The target is a nucleoside-diphosphate kinase from Nitrobacteraceae.

Target sequence: MISHLDPRLPPIAVKASEIDLLWNVAEHGSCVEPRASAFLKNEIGRAEILLEPRVLRGLVMMNCRVSFRDVGSSEEMTVELVFPEAANEAAGRISVLSPLGASLLGMSVGQAIQFADERGVRRTIVVTAAIPLSRS

Starting minibinder: SYVLADPLGEDYFIPGGLNPEQKVEALLGYIRAVREEHPDEPEDKKMEAIRRLARALFPDDPEILREIDEARTVDEAIEVAERFLRRARQ

This is the structural model for those sequences.
């Protein structure tokens, strides 16, 4: 279901193969990360569901290397978007169950989103690259 | 939305509904990714991929298409995209 109550949220897409896993993450994390859980559920609920089975570049999926620019500071950063159990901030792996991670999910290169970070500060970011990572 | 066959790698997802600035951001992001990830590919092949994405993003905008077509190198294509991005942000 797409939310029409916030016109500043970009249209996003989530692969059908990831939907159940992402929902379970949000459900299991609702006590520990209630804001991120609620936001992630909202993003999943409004996303275009992609039936495309192939791995794609240019779309932020799970286990994807994501580059983005903070509009306010012009700083560019690169992170890996992962499930919570694989998160490691020092290694640049961020949990999808976090303000930044949930905001990046399903975005395409060129899209922007405004979100509140963990300190409540509003940030606007633009995705500049999204590259799937190989898994062995 | 649309999936573009990418001669350099895995297919590329192009979302619908991008405004002009977002389209230039998408093009610039791709060009930079080509430079970073495919340094050993022939320049002709890299430029062919870049022009293909540009035509998909800007089917009705002859100015940016012409300048991307005239770019001979990835670095020149970056300069074109950066210039158009600055103009879009005025």
């Amino acid at each position: 279901m797409i939310s029409h109550l916030d016109p500043r949220l970009p249209p996003i897409a989530v692969k059908a193969s990831e939907i159940d896993l992402l929902w379970n993450v949000a459900e299991h994390g609702s006590c520990v990360e209630p804001r991120a859980s609620a936001f992630l559920k909202n993003e999943i609920g409004r996303a275009e569901i992609l039936l495309e089975p192939r791995v794609l570049r240019g779309l932020v999926m799970m286990n994807c290397r994501v580059s983005f620019r903070d509009v306010g500071s012009s700083e560019e950063m690169t992170v890996e978007l992962v499930f919570p159990e694989a998160a490691n901030e020092a290694a640049g792996r961020i949990s999808v169950l976090s303000p930044l991670g949930a905001s990046l999910l399903g975005m395409s290169v060129g899209q922007a989103i405004q979100f509140a970070d963990e300190r409540g500060v509003r940030r606007t970011i633009v995705v500049t690259a999204a590259i799937p990572l190989s898994r062995s | 939305s649309y999936v573009l066959a990418d001669p350099l790698g895995e297919d590329y997802f192009i979302p619908g509904g991008l405004n002009p600035e977002q389209k230039v951001e998408a093009l610039l992001g791709y060009i930079r990714a080509v430079r970073e990830e495919h340094p050993d590919e022939p320049e002709d092949k890299k430029m062919e991929a870049i022009r293909r994405l540009a035509r998909a993003l800007f089917p009705d905008d002859p100015e940016i298409l012409r300048e991307i077509d005239e770019a001979r190198t990835v670095d020149e294509a970056i300069e074109v995209a950066e210039r158009f991005l600055r103009r879009a942000r005025q």

All structures and binding changes here are computed predictions, not measurements.

## Mutant 1

Binder E10 rests against target V55 and R57, while binder E25 forms a salt bridge with target R69 and contacts G110 and V126. Are E10K and E25K together predicted to make a better binder?

Result: No, predicted far worse, with no reliable placement on the target. Both lysines would bring positive charge toward arginines, so repulsion is a likely cause.

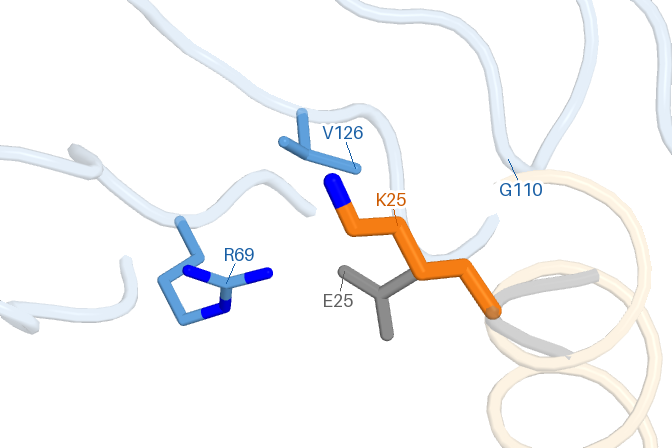
E25K overlaid on the earlier pose near target R69, G110 and V126, with the old side chain gray, the new orange and the target blue. Throughout, dashed lines are the polar contacts of just the one model drawn; some don't hold up in repeat predictions, and the text doesn't count them.

## Mutant 2

E37, in the binder's first helix, pairs with target R57 and R65 and touches I131. Would you expect E37N to destabilise the complex?

Result: Yes, it is likely destabilised, and the pose becomes uncertain. Shorter and neutral, asparagine probably cannot replace glutamate's attraction to the arginines.

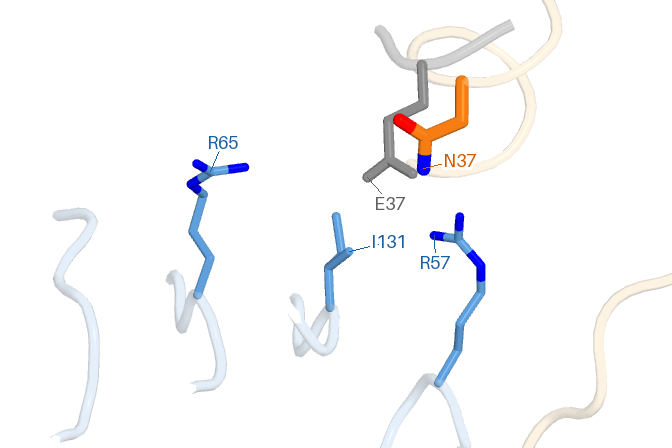
E37N with target R57, R65 and I131.

## Mutant 3

Binder S1 hydrogen-bonds to target E48. In the binder's second strand, D11 pairs with target R54 and bonds backbone to backbone with R57, while Y12 lies against R57 and G58. Do S1H, D11E and Y12E strengthen predicted binding?

Result: No, predicted binding weakens, and no dependable pose emerges. Losing the tyrosine ring may matter, but the swaps cannot be separated.

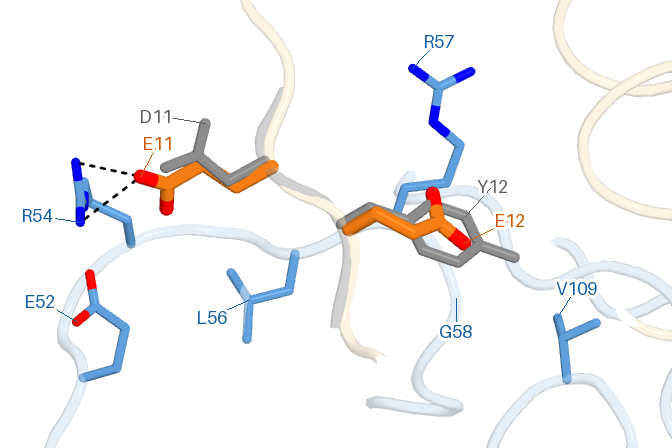
D11E and Y12E with target R54, L56, R57 and G58.

## Mutant 4

Binder A5 makes no lasting contact, E10 lies against target V55 and R57, and G16 grazes target P11. Good or bad for predicted binding: A5Q, E10D and G16E?

Result: Good, and this mutant becomes the current lead. D10 keeps only the contact with target R57, Q5 and E16 add none, and binder E25 leaves target G110. These contacts do not explain the gain.

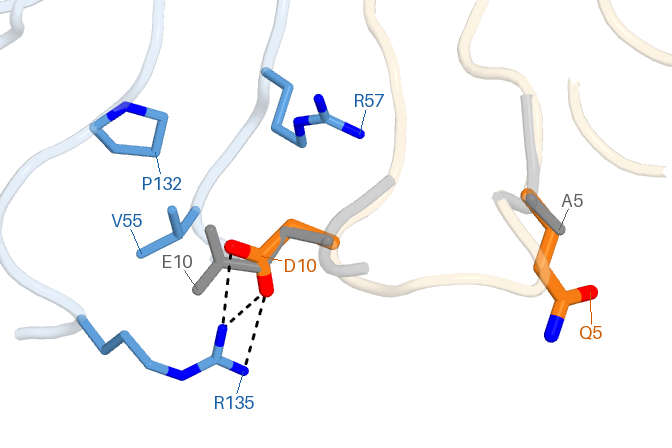
E10D and A5Q with target V55, R57, P132 and R135.

## Mutant 5

D6, in the binder's first strand, forms a salt bridge with target R57. Binder E25 forms one with target R69 and touches V126. Would D6M with E25L tighten or loosen the modelled grip?

Result: Loosen it greatly, leaving no trustworthy pose. Greasy side chains cannot balance arginine's charge, which probably accounts for the loss.

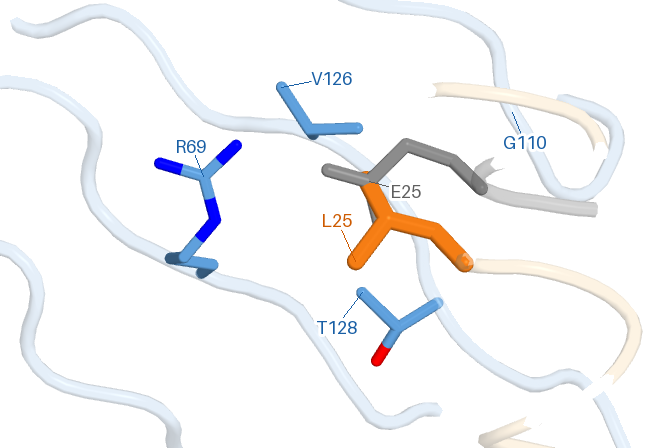
E25L with target R69, G110, V126 and T128.

## Mutant 6

E79, in the binder's fourth helix, has no stable contact with the target. Is E79R predicted to bind better than the current lead?

Result: No, predicted comparable, so the swap is not kept. The arginine makes no contact either, and the charge reversal is probably too remote to matter.

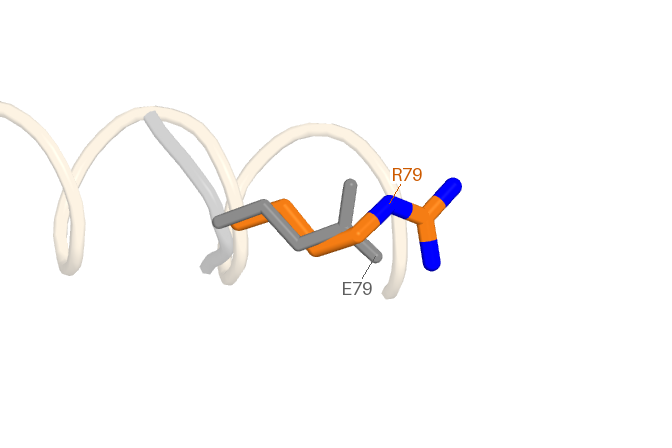
E79R, with no target residue close enough to draw.

## Mutant 7

Binder D10 touches target R57, A26 touches target V109, and E37 pairs with target R57 while resting on I131. Would you expect D10F, A26V and E37V to destabilise the complex?

Result: Yes, it is likely destabilised. The new side chains keep the same packing, and binder R32 gains a salt bridge with target E76, but position 37 loses its own. As in mutant 2, that missing charge is a plausible cause.

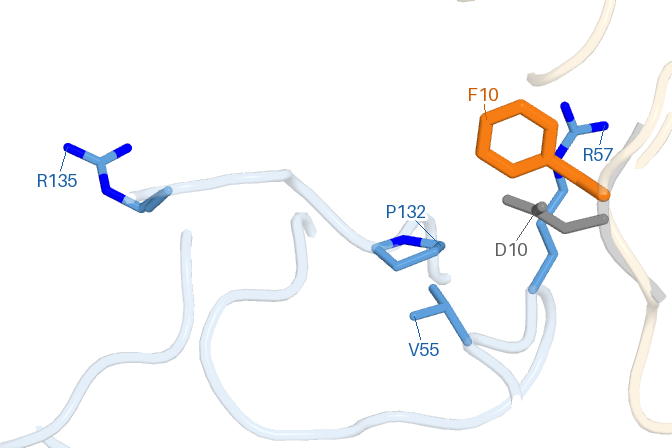
D10F with target V55, R57, P132 and R135.

## Mutant 8

F13, in the binder's second strand, nestles among target A13, L50, L56, L59 and S108, and its backbone bonds to R57. Binder G29 skims target T128, and E37 pairs with target R57. Do F13N, G29A and E37Q strengthen predicted binding?

Result: No, predicted binding weakens sharply, and the binder has no settled placement. A polar amide probably suits the leucine patch poorly, and the charge at 37 disappears too.

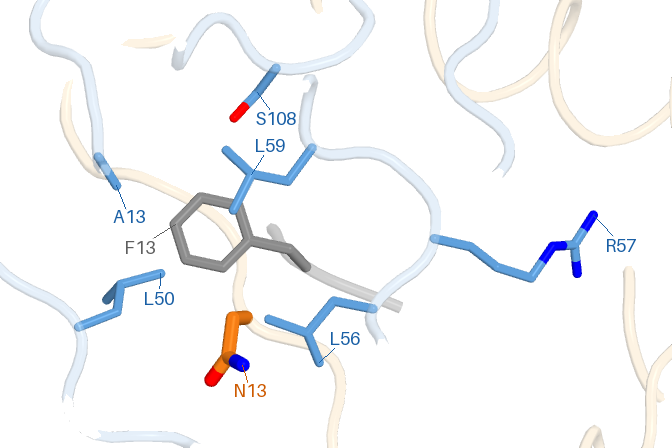
F13N overlaid on the earlier pose near target A13, L50, L56, L59 and S108.

## Mutant 9

Binder F13 covers the target's leucine patch, G29 skims target T128, and A49 has no steady contact. Good or bad for predicted binding: F13V, G29A and A49I?

Result: Neither, and the current lead stays. V13 retains target L56, L59 and the backbone bond to R57, while I49 adds no contact. Binder A29 and L18 now touch target V109 and Q111 respectively, perhaps offsetting valine's smaller footprint.

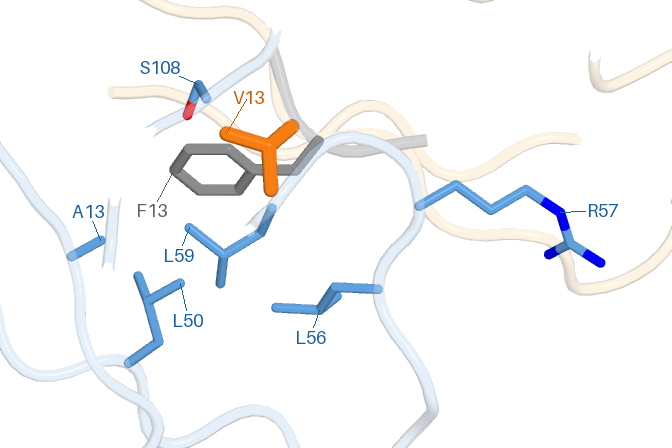
F13V with target A13, L50, L56, L59 and S108.

## Mutant 10

Binder Q22 lies against target G110, Y30 brushes target R57, and R89 sits near the like charge of target R69. Would Q22A, Y30F and R89F tighten or loosen the modelled grip?

Result: Neither, likely, so none is kept. A22 still meets target G110, F30 has no lasting contact, and F89 only grazes target R69. These side chains may contribute little, or their effects may cancel.

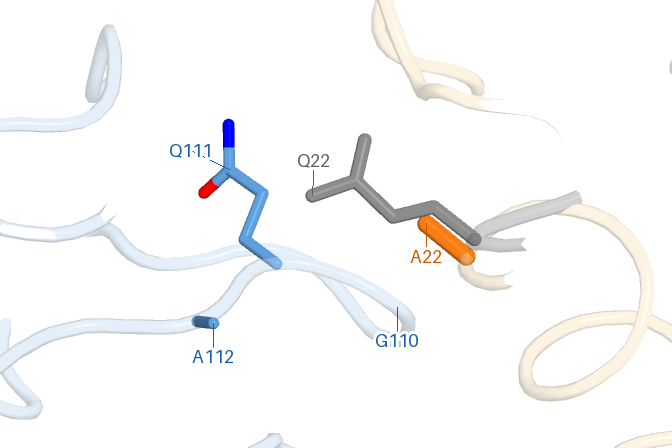
Q22A with target G110, Q111 and A112.

## Mutant 11

Binder V3 contacts target L56, R32 has no steady partner, and A33 brushes target R57. Is the mutant with V3L, R32F and A33E predicted to bind better?

Result: No, predicted worse. L3 adds target E52, F32 stays unengaged, and E33 touches target I131 and pairs with R57, while binder E37 switches to target R65. The new salt bridge may merely replace the old, but the contacts leave the decline unexplained.

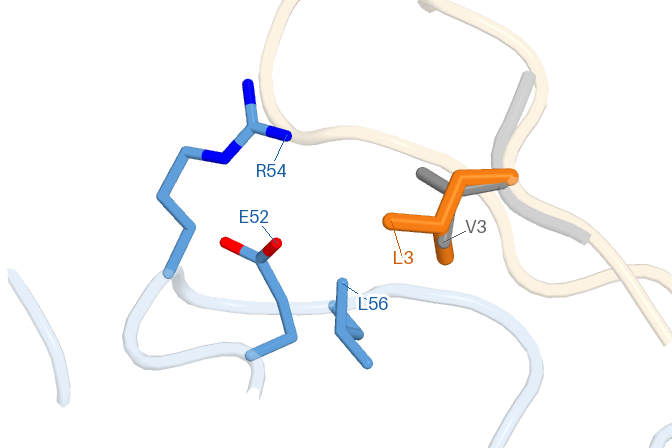
V3L with target E52, R54 and L56.

## Mutant 12

K46, in the binder's second helix, makes no sustained contact with the target. Would you expect K46R to destabilise the complex?

Result: No, stability likely stays the same, and the current lead stands. The swap preserves charge and stays off the target, which probably explains its neutrality.

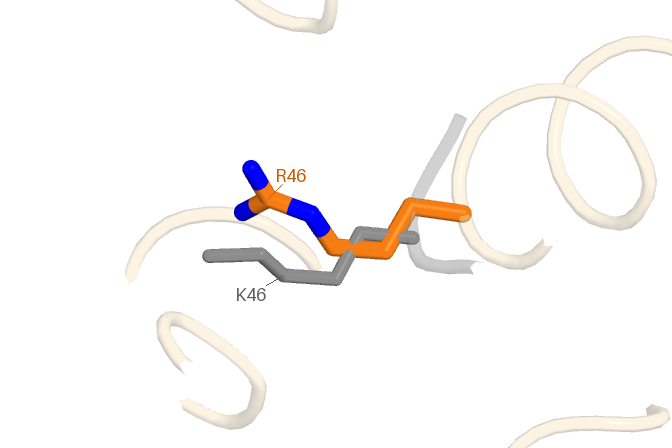
K46R, with no target residue near enough to show.

## Mutant 13

A33, in the binder's first helix, only brushes target R57, and binder loop residue F58 has no steady contact. Do A33F and F58L strengthen predicted binding?

Result: Yes, much stronger binding is predicted, making this the current lead. F33 lies against target R57 and I131, while L58 stays off the target. An aromatic ring can cover both an arginine's flat face and an isoleucine, a plausible source of the gain, though neither swap is tested alone.

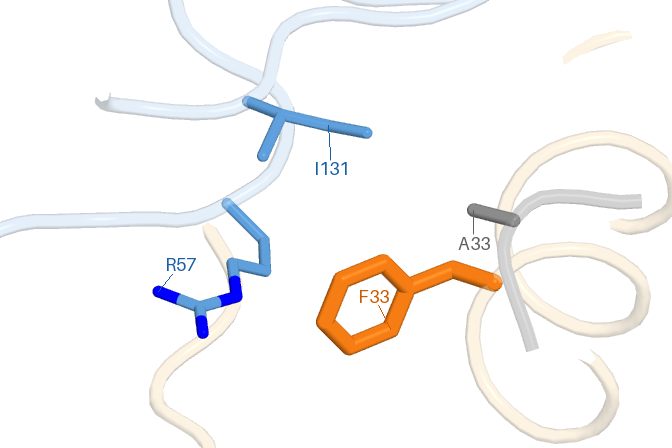
A33F with target R57 and I131.

## Mutant 14

Binder loop residue L18 now rests on target Q111. Good or bad for predicted binding: L18V?

Result: Good, and the swap joins the current lead. V18 keeps that contact, and binder E16 gains a backbone hydrogen bond to target Q111, despite nearing the like-charged E48. The smaller side chain may let the loop settle closer.

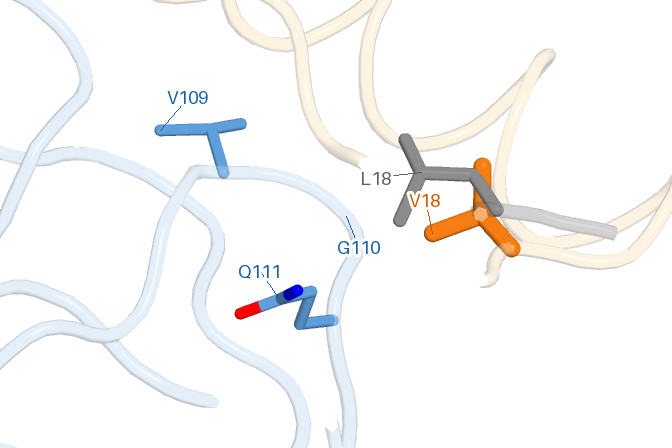
L18V with target V109, G110 and Q111.

## Mutant 15

A26, in the binder's first helix, lightly touches target V109 and G110. Would A26L tighten or loosen the modelled grip?

Result: Loosen it. L26 presses against target V109, but binder E16 and V18 both lose target Q111. The extra bulk probably pushes their loop away.

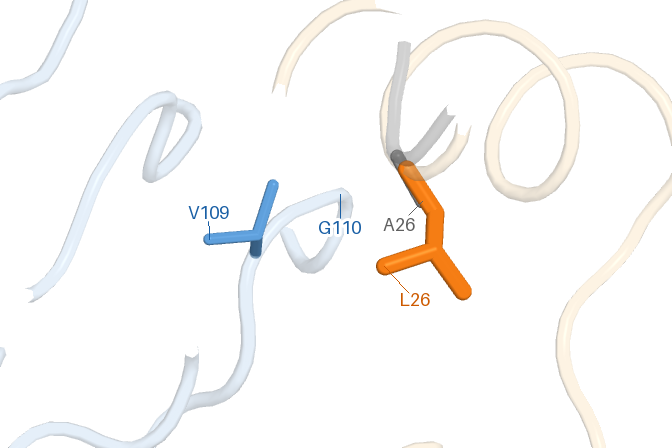
A26L with target V109 and G110.

## Mutant 16

Binder D11 pairs with target R54, F13 contacts target A13, L50, L59 and S108, and F33 covers target R57 and I131. Are D11E, F13V and F33A predicted to make a better binder?

Result: No, predicted far worse. E11 keeps the salt bridge, V13 packs only against target L56 and L59, and A33 loses contact. Since mutant 9 tolerates F13V, removing the ring at 33 is a likely contributor.

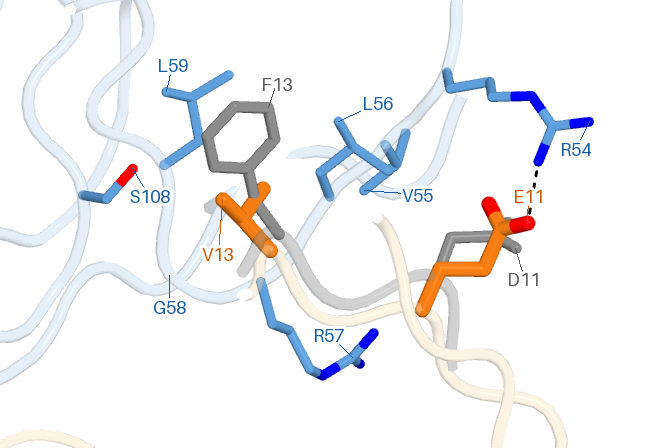
F13V and D11E with target R54, L56, R57, L59 and S108.

## Mutant 17

Binder Q5 grazes target R54, while E25 pairs with target R69 and contacts G110 and V126. Would you expect Q5M and E25P to destabilise the complex?

Result: Yes, it is likely much destabilised, with no credible pose. Proline removes the charge and probably disturbs the binder's first helix.

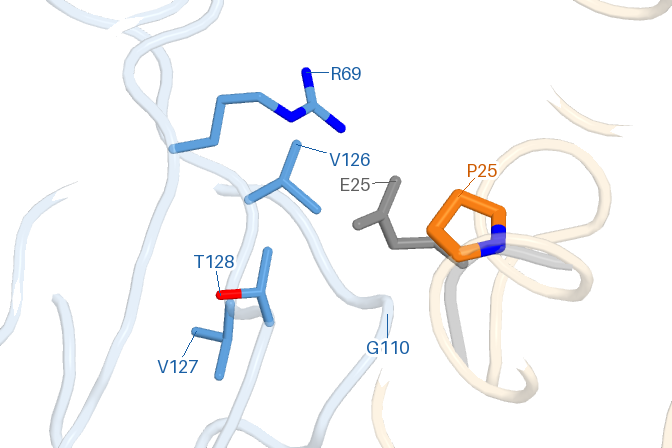
E25P overlaid on the earlier pose near target R69, G110 and V126.

## Mutant 18

Binder F13 sits on the target's leucine patch, E36 pairs with target R65, and E37 now only brushes target R65 and I131. Do F13R, E36Y and E37K strengthen predicted binding?

Result: No, predicted binding weakens greatly, and the binder docks differently. Y36 meets target I19, D20 and W23, while R13 and K37 scarcely reach the target. Positive charges facing leucines and arginines probably disfavor the original site.

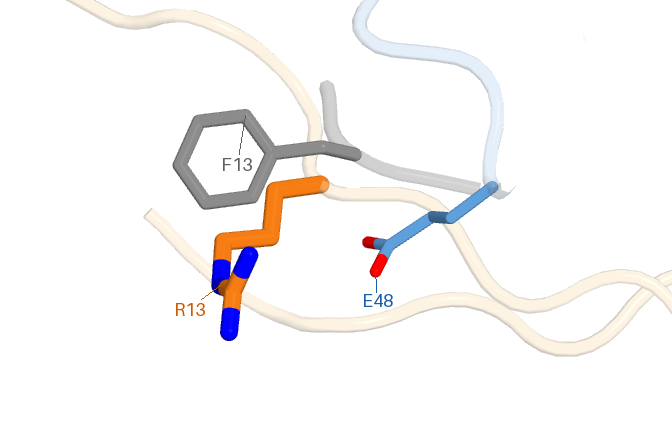
F13R near target E48, with the two binders overlaid.

## The best design

Mutant 14 is best overall, carrying A5Q, E10D, G16E, L18V, A33F and F58L, and is predicted to bind far better than the start.

Final sequence: SYVLQDPLGDDYFIPEGVNPEQKVEALLGYIRFVREEHPDEPEDKKMEAIRRLARALLPDDPEILREIDEARTVDEAIEVAERFLRRARQ

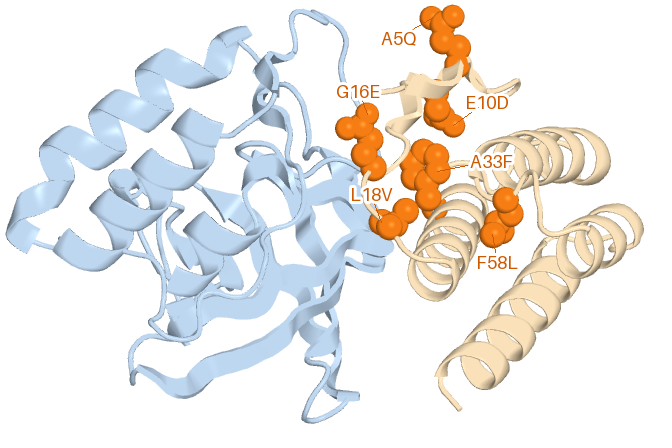
The final complex, with the target pale blue, the binder pale orange and changed side chains as orange spheres.

## What the target wants

The predictions favor a binder strand whose backbone bonds to target R57 at positions 11 and 13, with an acid at 11 for target R54. Position 13 suits a hydrophobic side chain against the target's leucines, and phenylalanine at 33 appears well matched to target R57 and I131.

They also favor glutamate at binder 25, facing target R69, and at 36 and 37, near target R65, although only 37 is tested alone, in the starting design. Compact side chains, valine at 18 and alanine at 26, suit the target's V109 to Q111 stretch.

The swaps to avoid, on these predictions, are those that neutralise or reverse the acids facing target arginines, put polar or charged groups at 13, or add bulk at 26. Lone swaps away from the interface, at binder 46 and 79, offer no expected gain.